# Fitting a nanobody to an aromatic patch

How do you get a protein to settle against a patch of rings? Aromatic side chains offer plenty of surface to bury, but they are rigid, and some carry polar groups that need a partner once water is gone. That is our problem on a polymerase nucleotidyl transferase domain-containing protein from unclassified Thermoplasmatales. Every structure and binding outcome here is computed, and nothing is measured.

Here is the target: MDIFLENDLKRLRYLKNYEKVAESVKAICLKHDSKARVILFGSVLRGNWTGDSDIDLLVILQAPAAKDRITVDVWRKIEAPVEIHFSSEEMFKNWYMKFLDVYSEI

And here is the starting nanobody: QVQLQESGGGLVQPGGSLRLSCAASGSTSGIFAMGWYRQVPGKERELVATIDYQGLAYFADSARGRFTISRGNAKNTVYLQMNNLKPEDTAVYYCWSVDFSNLSPYTWGQGTQVTVSS

A model of the two together, with the target as the first chain:
């Protein structure tokens, strides 16, 4: 119980500090694609998140080859409950901008 | 190029559940997203749900919280789980897919009837 409670409290702290988590993810992304953009969306931005929520990030890449390296680095370095999705500039404009109701670029 | 086949429609009572399936065949490797629209006779098709190749799903307000969308093996099949069905969910449900590398990027299935009635 105490270990589960500690993990839940840690998770909640990350969710309350989602902007700082997103900035850390962006720093990782920029190491592999200097023009990467990071878009925060989802429940943490809308304010209707729960303890089971993730910090949802859309990473817009100019260099698609960076995807796998970013994924590995985020897994290794980011403890927070993030969910990473990748996009090109074209797919952001043609698809994600249509469907993301509330988003913020980091 | 892409052929879509829906299944799982039928008659169900209010409050019940149905699971729709859509199988894609043909040139499927470039499919960016798949999803479901529905159409009541005399009205335009309306979005129900989509899921992209990475698993990110979107729902119309009318479906949010009651429906879920998922991908199956090899990501050529999409499922729509519809719970707590209401009479206003009665419609023909169309699977659709999009591949932006194609000149004609959207493909539609033939549709499957869902009827919610006591």
């Amino acid at each position: 119980m105490d270990i589960f409670l500690e993990n839940d409290l840690k998770r909640l702290r990350y969710l309350k500090n989602y902007e700082k988590v997103a900035e850390s993810v962006k720093a990782i992304c920029l190491k592999h694609d200097s023009k990467a953009r990071v878009i925060l969306f989802g429940s943490v931005l809308r304010g209707n998140w729960t303890g089971d929520s993730d910090i949802d990030l859309l990473v817009i890449l100019q260099a698609p080859a960076a995807k796998d390296r970013i994924t590995v680095d985020v897994w290794r370095k980011i403890e927070a409950p993030v969910e990473i999705h990748f996009s090109s500039e074209e797919m952001f404009k043609n698809w994600y901008m249509k469907f993301l109701d509330v988003y913020s670029e980091i | 190029q892409v052929q879509l086949q829906e299944s799982g429609g039928g008659l169900v009572q209010p409050g019940g559940s149905l699971r729709l399936s859509c199988a894609a065949s043909g040139s499927t490797s470039g499919i960016f997203a798949m999803g479901w629209y529905r159409q009541v006779p005399g009205k335009e098709r309306e979005l129900v749900a989509t899921i992209d190749y990475q698993g990110l799903a979107y729902f119309a307000d009318s479906a949010r919280g009651r429906f879920t969308i998922s991908r199956g093996n090899a990501k050529n099949t999409v499922y729509l789980q519809m719970n707590n069905l209401k009479p206003e969910d009665t419609a023909v449900y169309y699977c659709w897919s999009v591949d932006f590398s194609n000149l004609s990027p959207y493909t539609w299935g033939q549709g499957t009837q869902v009827t919610v009635s006591s």

Numbering runs sequentially along each chain, with no antibody scheme. The target presents Met91, Trp95, Tyr96 and Phe99 on helical structure, His85 and Phe86 on a strand, and Phe41 and Leu100 on loops. Each trial alters the parent sequence, meaning the best design so far.

## The loops around the patch

Our first trial is Y58L/V98P/F100L. The binder's Tyr58, in CDR2, rests on target Phe99; in CDR3, its Val98 meets target Trp95, and its Phe100 covers both Trp95 and Met91. Owing to these changes, the predicted complex weakens. No reliable pose emerges, and we cannot single out a cause.

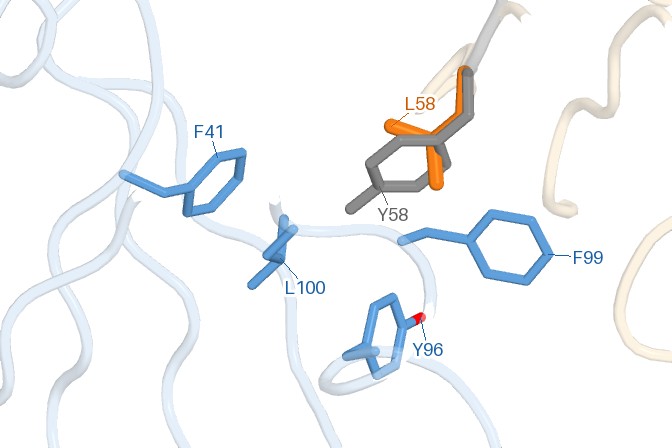
Y58L overlaid on the earlier pose, with the old side chain gray, the new one orange, and target Phe41, Tyr96, Phe99 and Leu100 blue. Throughout, dashed lines are the polar contacts of just the one model drawn; the text goes by what most predictions agree on, which may be fewer bonds.

Next comes L56Y. The binder's Leu56, in CDR2, nestles among target Phe41, His85 and Tyr96. In this model, the change appears to leave the binder worse at binding. Its placement becomes uncertain, perhaps because a long, rigid phenol crowds a space that suits leucine.

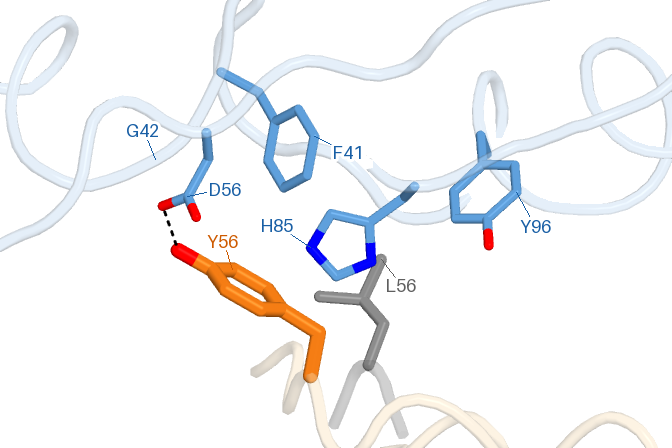
L56Y near target Phe41, Gly42, Asp56, His85 and Tyr96.

Now try A33G/Y58L/N102D. The binder's Ala33, in CDR1, leans on target Trp95, Tyr58 meets target Phe99, and Asn102, in CDR3, has no consistent partner. Introduced into the parent sequence, the trio produces a large predicted gain, and we keep it.

Leu58 reaches target Leu100 as well as Phe99, Gly33 only grazes Trp95, and Asp102 stays unengaged. Elsewhere, binder Asp52 settles against target Trp95 and Tyr96, binder Phe100 leaves Trp95, and binder Asp61 approaches the like charge of target Asp101. Removing a methyl may let the tryptophan sit closer while leucine extends the nonpolar contact, but no change is isolated.

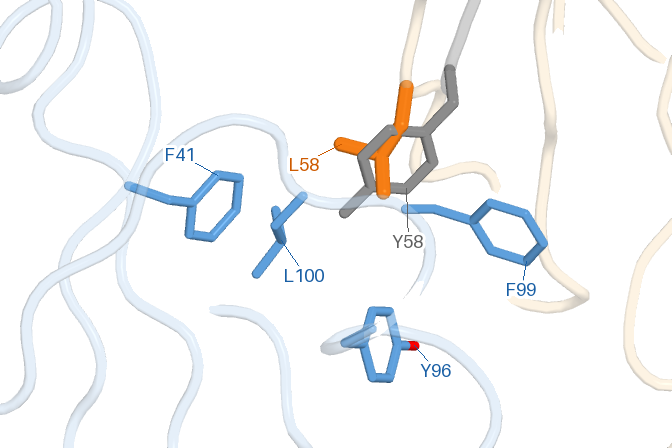
Y58L beside target Phe41, Tyr96, Phe99 and Leu100.

## Facing the target's Trp95

Consider G33L/V98A/F100S. Binder Gly33 and Val98 border target Trp95, while binder Phe100 lies against target Met91. The model suggests that this leaves affinity far lower than before, with no dependable pose. Added bulk at 33 and lost nonpolar surface in CDR3 could both contribute.

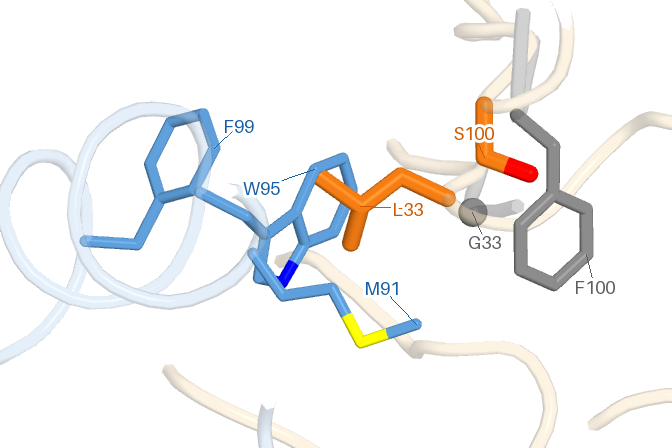
G33L and F100S overlaid on the earlier pose, with target Met91, Trp95 and Phe99.

G33A/V98P/D102N revisits those same neighbors of Trp95, Gly33 and Val98, along with the binder's unengaged Asp102. The changes may render the binder far less potent in predicted binding. The pose is unresolved. Two changes merely restore starting residues, so proline, which constrains the backbone, is a suspect, although those reversals may also undo the earlier gain.

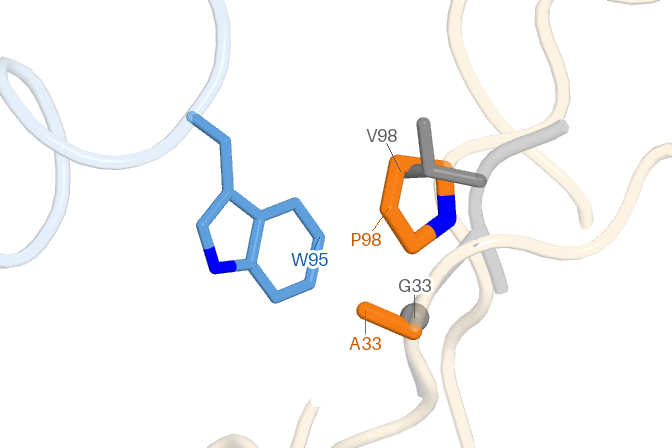
V98P and G33A overlaid on the earlier pose, beside target Trp95.

Take I51V/D52T/L56A, all in CDR2. Binder Ile51 skims target Trp95, Asp52 touches that ring and hydrogen-bonds to target Tyr96, and Leu56 fills its niche by target Phe41, His85 and Tyr96. With these changes, the modelled complex weakens sharply and has no settled arrangement. Threonine may miss the hydroxyl that aspartate reaches, and alanine probably leaves the niche underfilled.

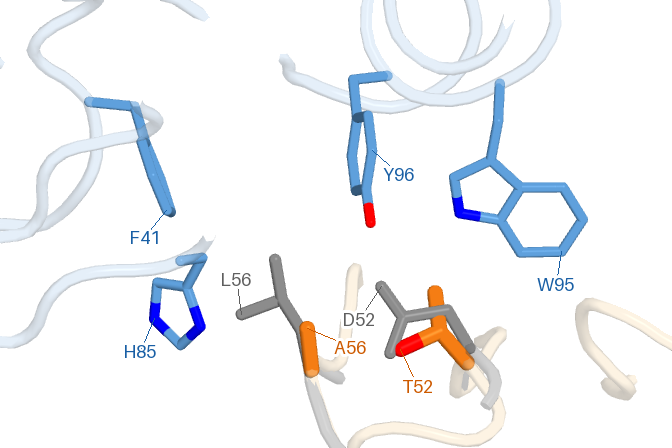
D52T and L56A overlaid on the earlier pose, with target Phe41, His85, Trp95 and Tyr96.

In G33A/Y53F/V98P, we change Gly33 and Val98 beside target Trp95, plus the binder's Tyr53, a CDR2 residue that brushes target Met91. In this model, the binder appears much worse at binding, and it cannot be placed with confidence. Alanine at 33 and proline at 98 again travel together, so their effects remain entangled.

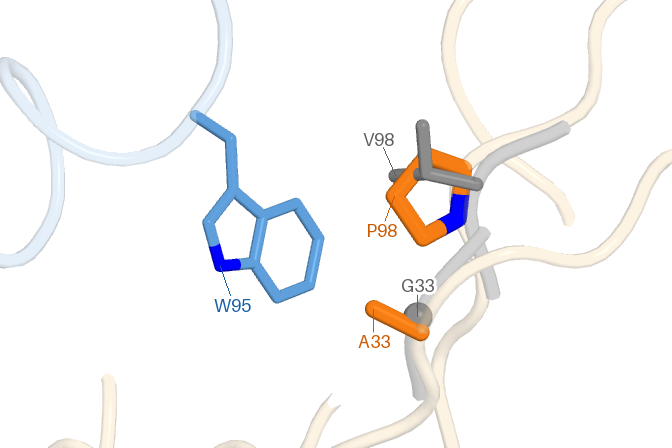
V98P and G33A overlaid on the earlier pose, next to target Trp95.

Y53F/V98P/P105L leaves Gly33 alone. Tyr53 skims target Met91, Val98 meets target Trp95, and the binder's Pro105, in CDR3, has no regular contact. Introduced into the parent sequence, these produce a large predicted loss.

Phe53 presses on Met91, Pro98 still meets Trp95, and Leu105 finds no partner. But the pose shifts: binder Phe32 loses target Tyr96, and binder Leu103 loses Met91. A reshaped CDR3 may be responsible, though proline is never tested alone.

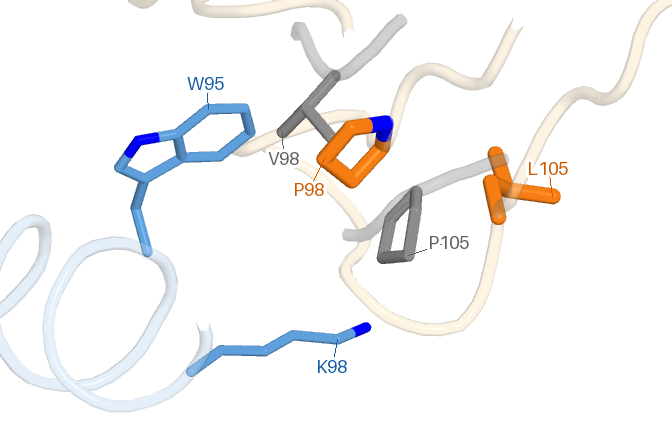
V98P and P105L with target Trp95 and Lys98.

## Around the target's Phe99

Here is a single change, W96F. The binder's Trp96, in CDR3, contacts target Trp95 and Phe99. The model suggests that this leaves affinity higher than before, so it joins the parent sequence. Phe96 keeps both partners. The contacts alone do not explain the gain, but a smaller ring may fit more easily between them.

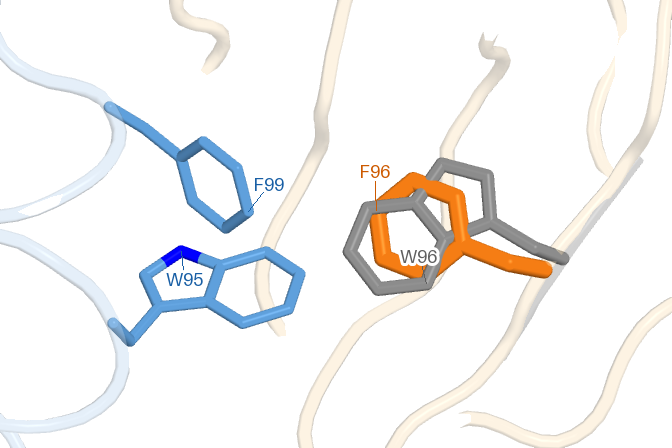
W96F beside target Trp95 and Phe99.

Then comes Y106F, where the binder's Tyr106, in CDR3, rests against target Phe99. The change may render the binder far less potent in predicted binding. No trustworthy pose remains. Only a hydroxyl is gone, and the known contact does not tell us why that matters here.

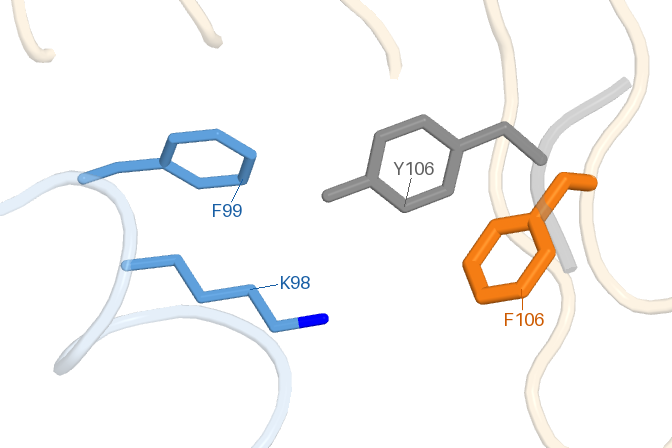
Y106F overlaid on the earlier pose, with target Lys98 and Phe99.

Back in CDR2, we have Y53H/L56I/L58Y. Tyr53 grazes target Met91, Leu56 sits among target Phe41, His85 and Tyr96, and Leu58 spans target Phe99 and Leu100. Owing to these changes, the predicted complex weakens greatly, and its geometry is uncertain. Isoleucine branches closer to the backbone and tyrosine is bulkier, so either could spoil a leucine's fit.

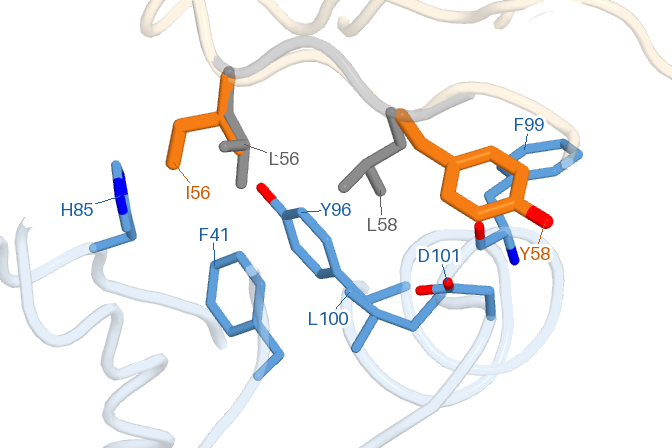
L58Y and L56I overlaid on the earlier pose, with target Phe41, His85, Tyr96, Phe99, Leu100 and Asp101.

Y106V returns to the binder tyrosine that touches target Phe99. In this model, it appears to leave the binder worse at binding. Val106 makes no lasting contact, presumably because it is too short to reach the ring.

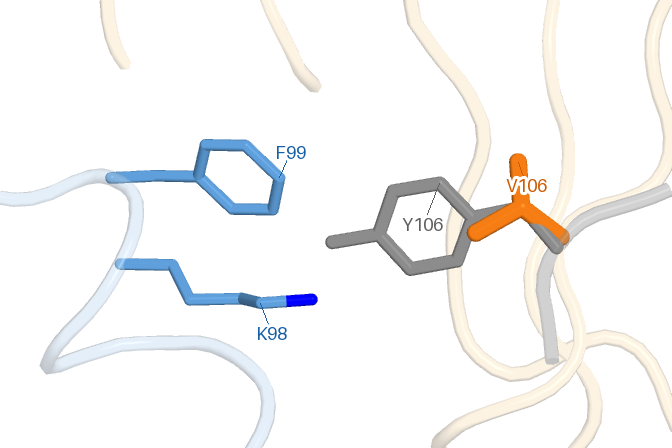
Y106V near target Lys98 and Phe99.

## The center and the rim

Now we isolate G33L, at the binder glycine that just brushes target Trp95. Introduced into the parent sequence, it produces a large loss in predicted binding.

Leu33 grazes target Tyr96 instead, and the binder shifts. Its Leu47, Gln54 and Leu58 gain contacts with target Trp95, His85 and Tyr96, respectively. Meanwhile, Leu58 loses target Leu100, binder Arg64 leaves target Arg46, and binder Asp61 moves away from target Asp101. The likely reading is that leucine has no room in the original pose.

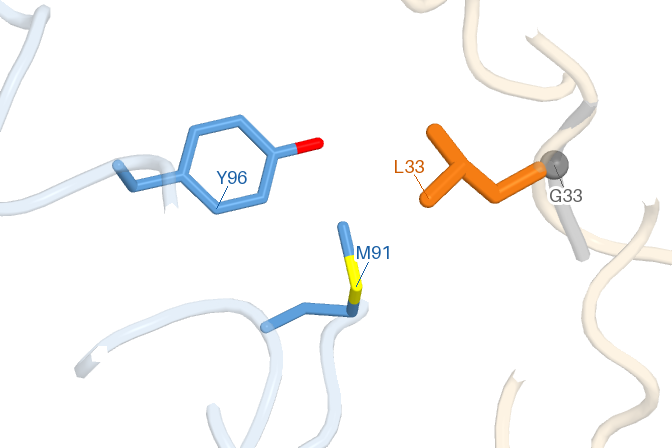
G33L with the old binder overlaid on the new pose, near target Met91 and Tyr96.

Next is A57R/P105G/Y106F. Binder Ala57, in CDR2, and Pro105 have no stable partners, while Tyr106 touches target Phe99. The model suggests that affinity ends up higher than before, and all three changes go forward.

Phe106 keeps the Phe99 contact, while Arg57 and Gly105 make none that persists. Remember that Y106F alone fares badly. Glycine may free the loop to position the ring, but we cannot separate its effect from arginine's.

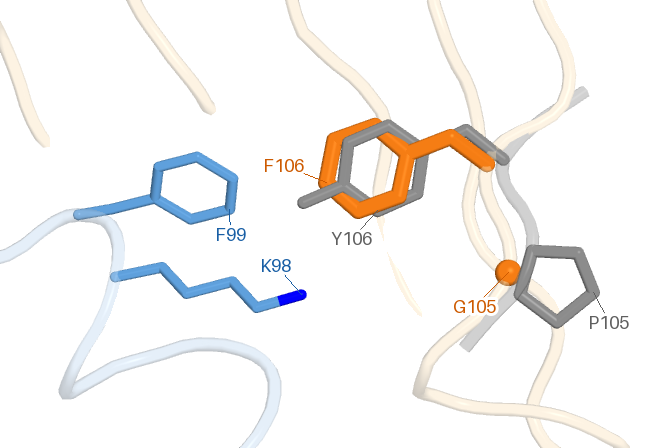
Y106F and P105G beside target Lys98 and Phe99.

Consider G33N/F96G/F106Y. Binder Gly33 skims target Trp95, binder Phe96 touches Trp95 and Phe99, and Phe106 also meets Phe99. Together, the changes may render the binder far less potent in predicted binding.

Asn33 now presses against Trp95, Gly96 loses contact, and Tyr106 only grazes the two target rings. The pose moves, taking binder Tyr37 and Thr50 off Phe99 and binder Leu103 off target Glu90. Deleting a central ring plausibly leaves a hole, while asparagine may crowd Trp95.

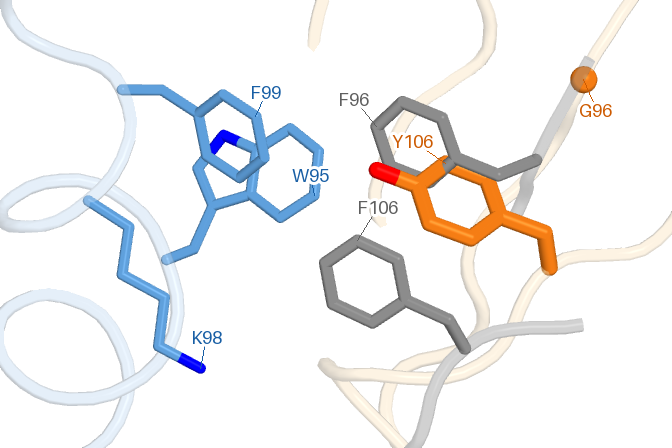
F106Y and F96G with target Trp95, Lys98 and Phe99.

We turn to T50E/F100I/F106S. Binder Thr50, in CDR2, contacts target Trp95 and Phe99, binder Phe100 lightly touches target Met91, and Phe106 lies against Phe99. With these changes, the modelled complex weakens sharply, and no convincing pose is found. Glutamate would probably bury a charge against rings, and serine gives up nonpolar surface.

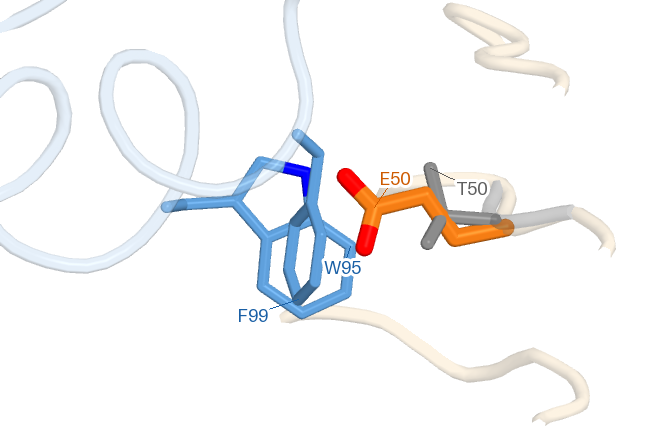
T50E overlaid on the earlier pose, beside target Trp95 and Phe99.

## What this surface asks for

The best design carries A33G/A57R/Y58L/W96F/N102D/P105G/Y106F. It has a confidently modelled interface and is predicted to bind far better than the start.

Its sequence is: QVQLQESGGGLVQPGGSLRLSCAASGSTSGIFGMGWYRQVPGKERELVATIDYQGLRLFADSARGRFTISRGNAKNTVYLQMNNLKPEDTAVYYCFSVDFSDLSGFTWGQGTQVTVSS

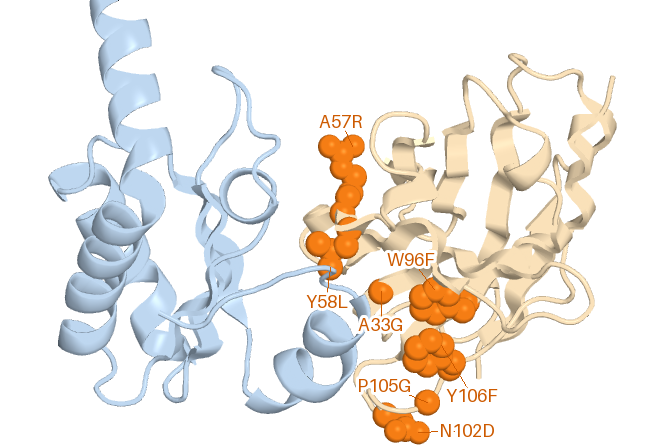
The final complex, with the target pale blue, the binder pale orange and side chains that differ from the start as orange spheres.

The predictions favor a fitted, largely nonpolar cradle for target Trp95 and Phe99. Binder Thr50 and Phe96 touch both, Phe32 and Val98 border Trp95, and Tyr37, Leu47, Leu58 and Phe106 surround Phe99. Phenylalanine beats tryptophan at binder position 96, while 106 seems to need a ring whose best form depends on the surrounding sequence.

Alongside, the favored design keeps Leu56 in the niche by target Phe41, His85 and Tyr96. Binder Asp52 and Gln54 hydrogen-bond to that tyrosine, and Gln54 also bonds to the backbone of target Phe86. At the rim, binder Leu103 covers target Glu90, Met91 and Asn94, and binder Arg64 forms a salt bridge with target Asp101, though like charges sit close by.

The clearest predicted penalties for excess bulk are leucine at binder position 33 and tyrosine at 56. Combined changes also argue, less firmly, against proline at 98, a charge at 50 and stripping the rings from 96 or 106. Above all, the predictions favor leaving the target's rings room and then covering them closely.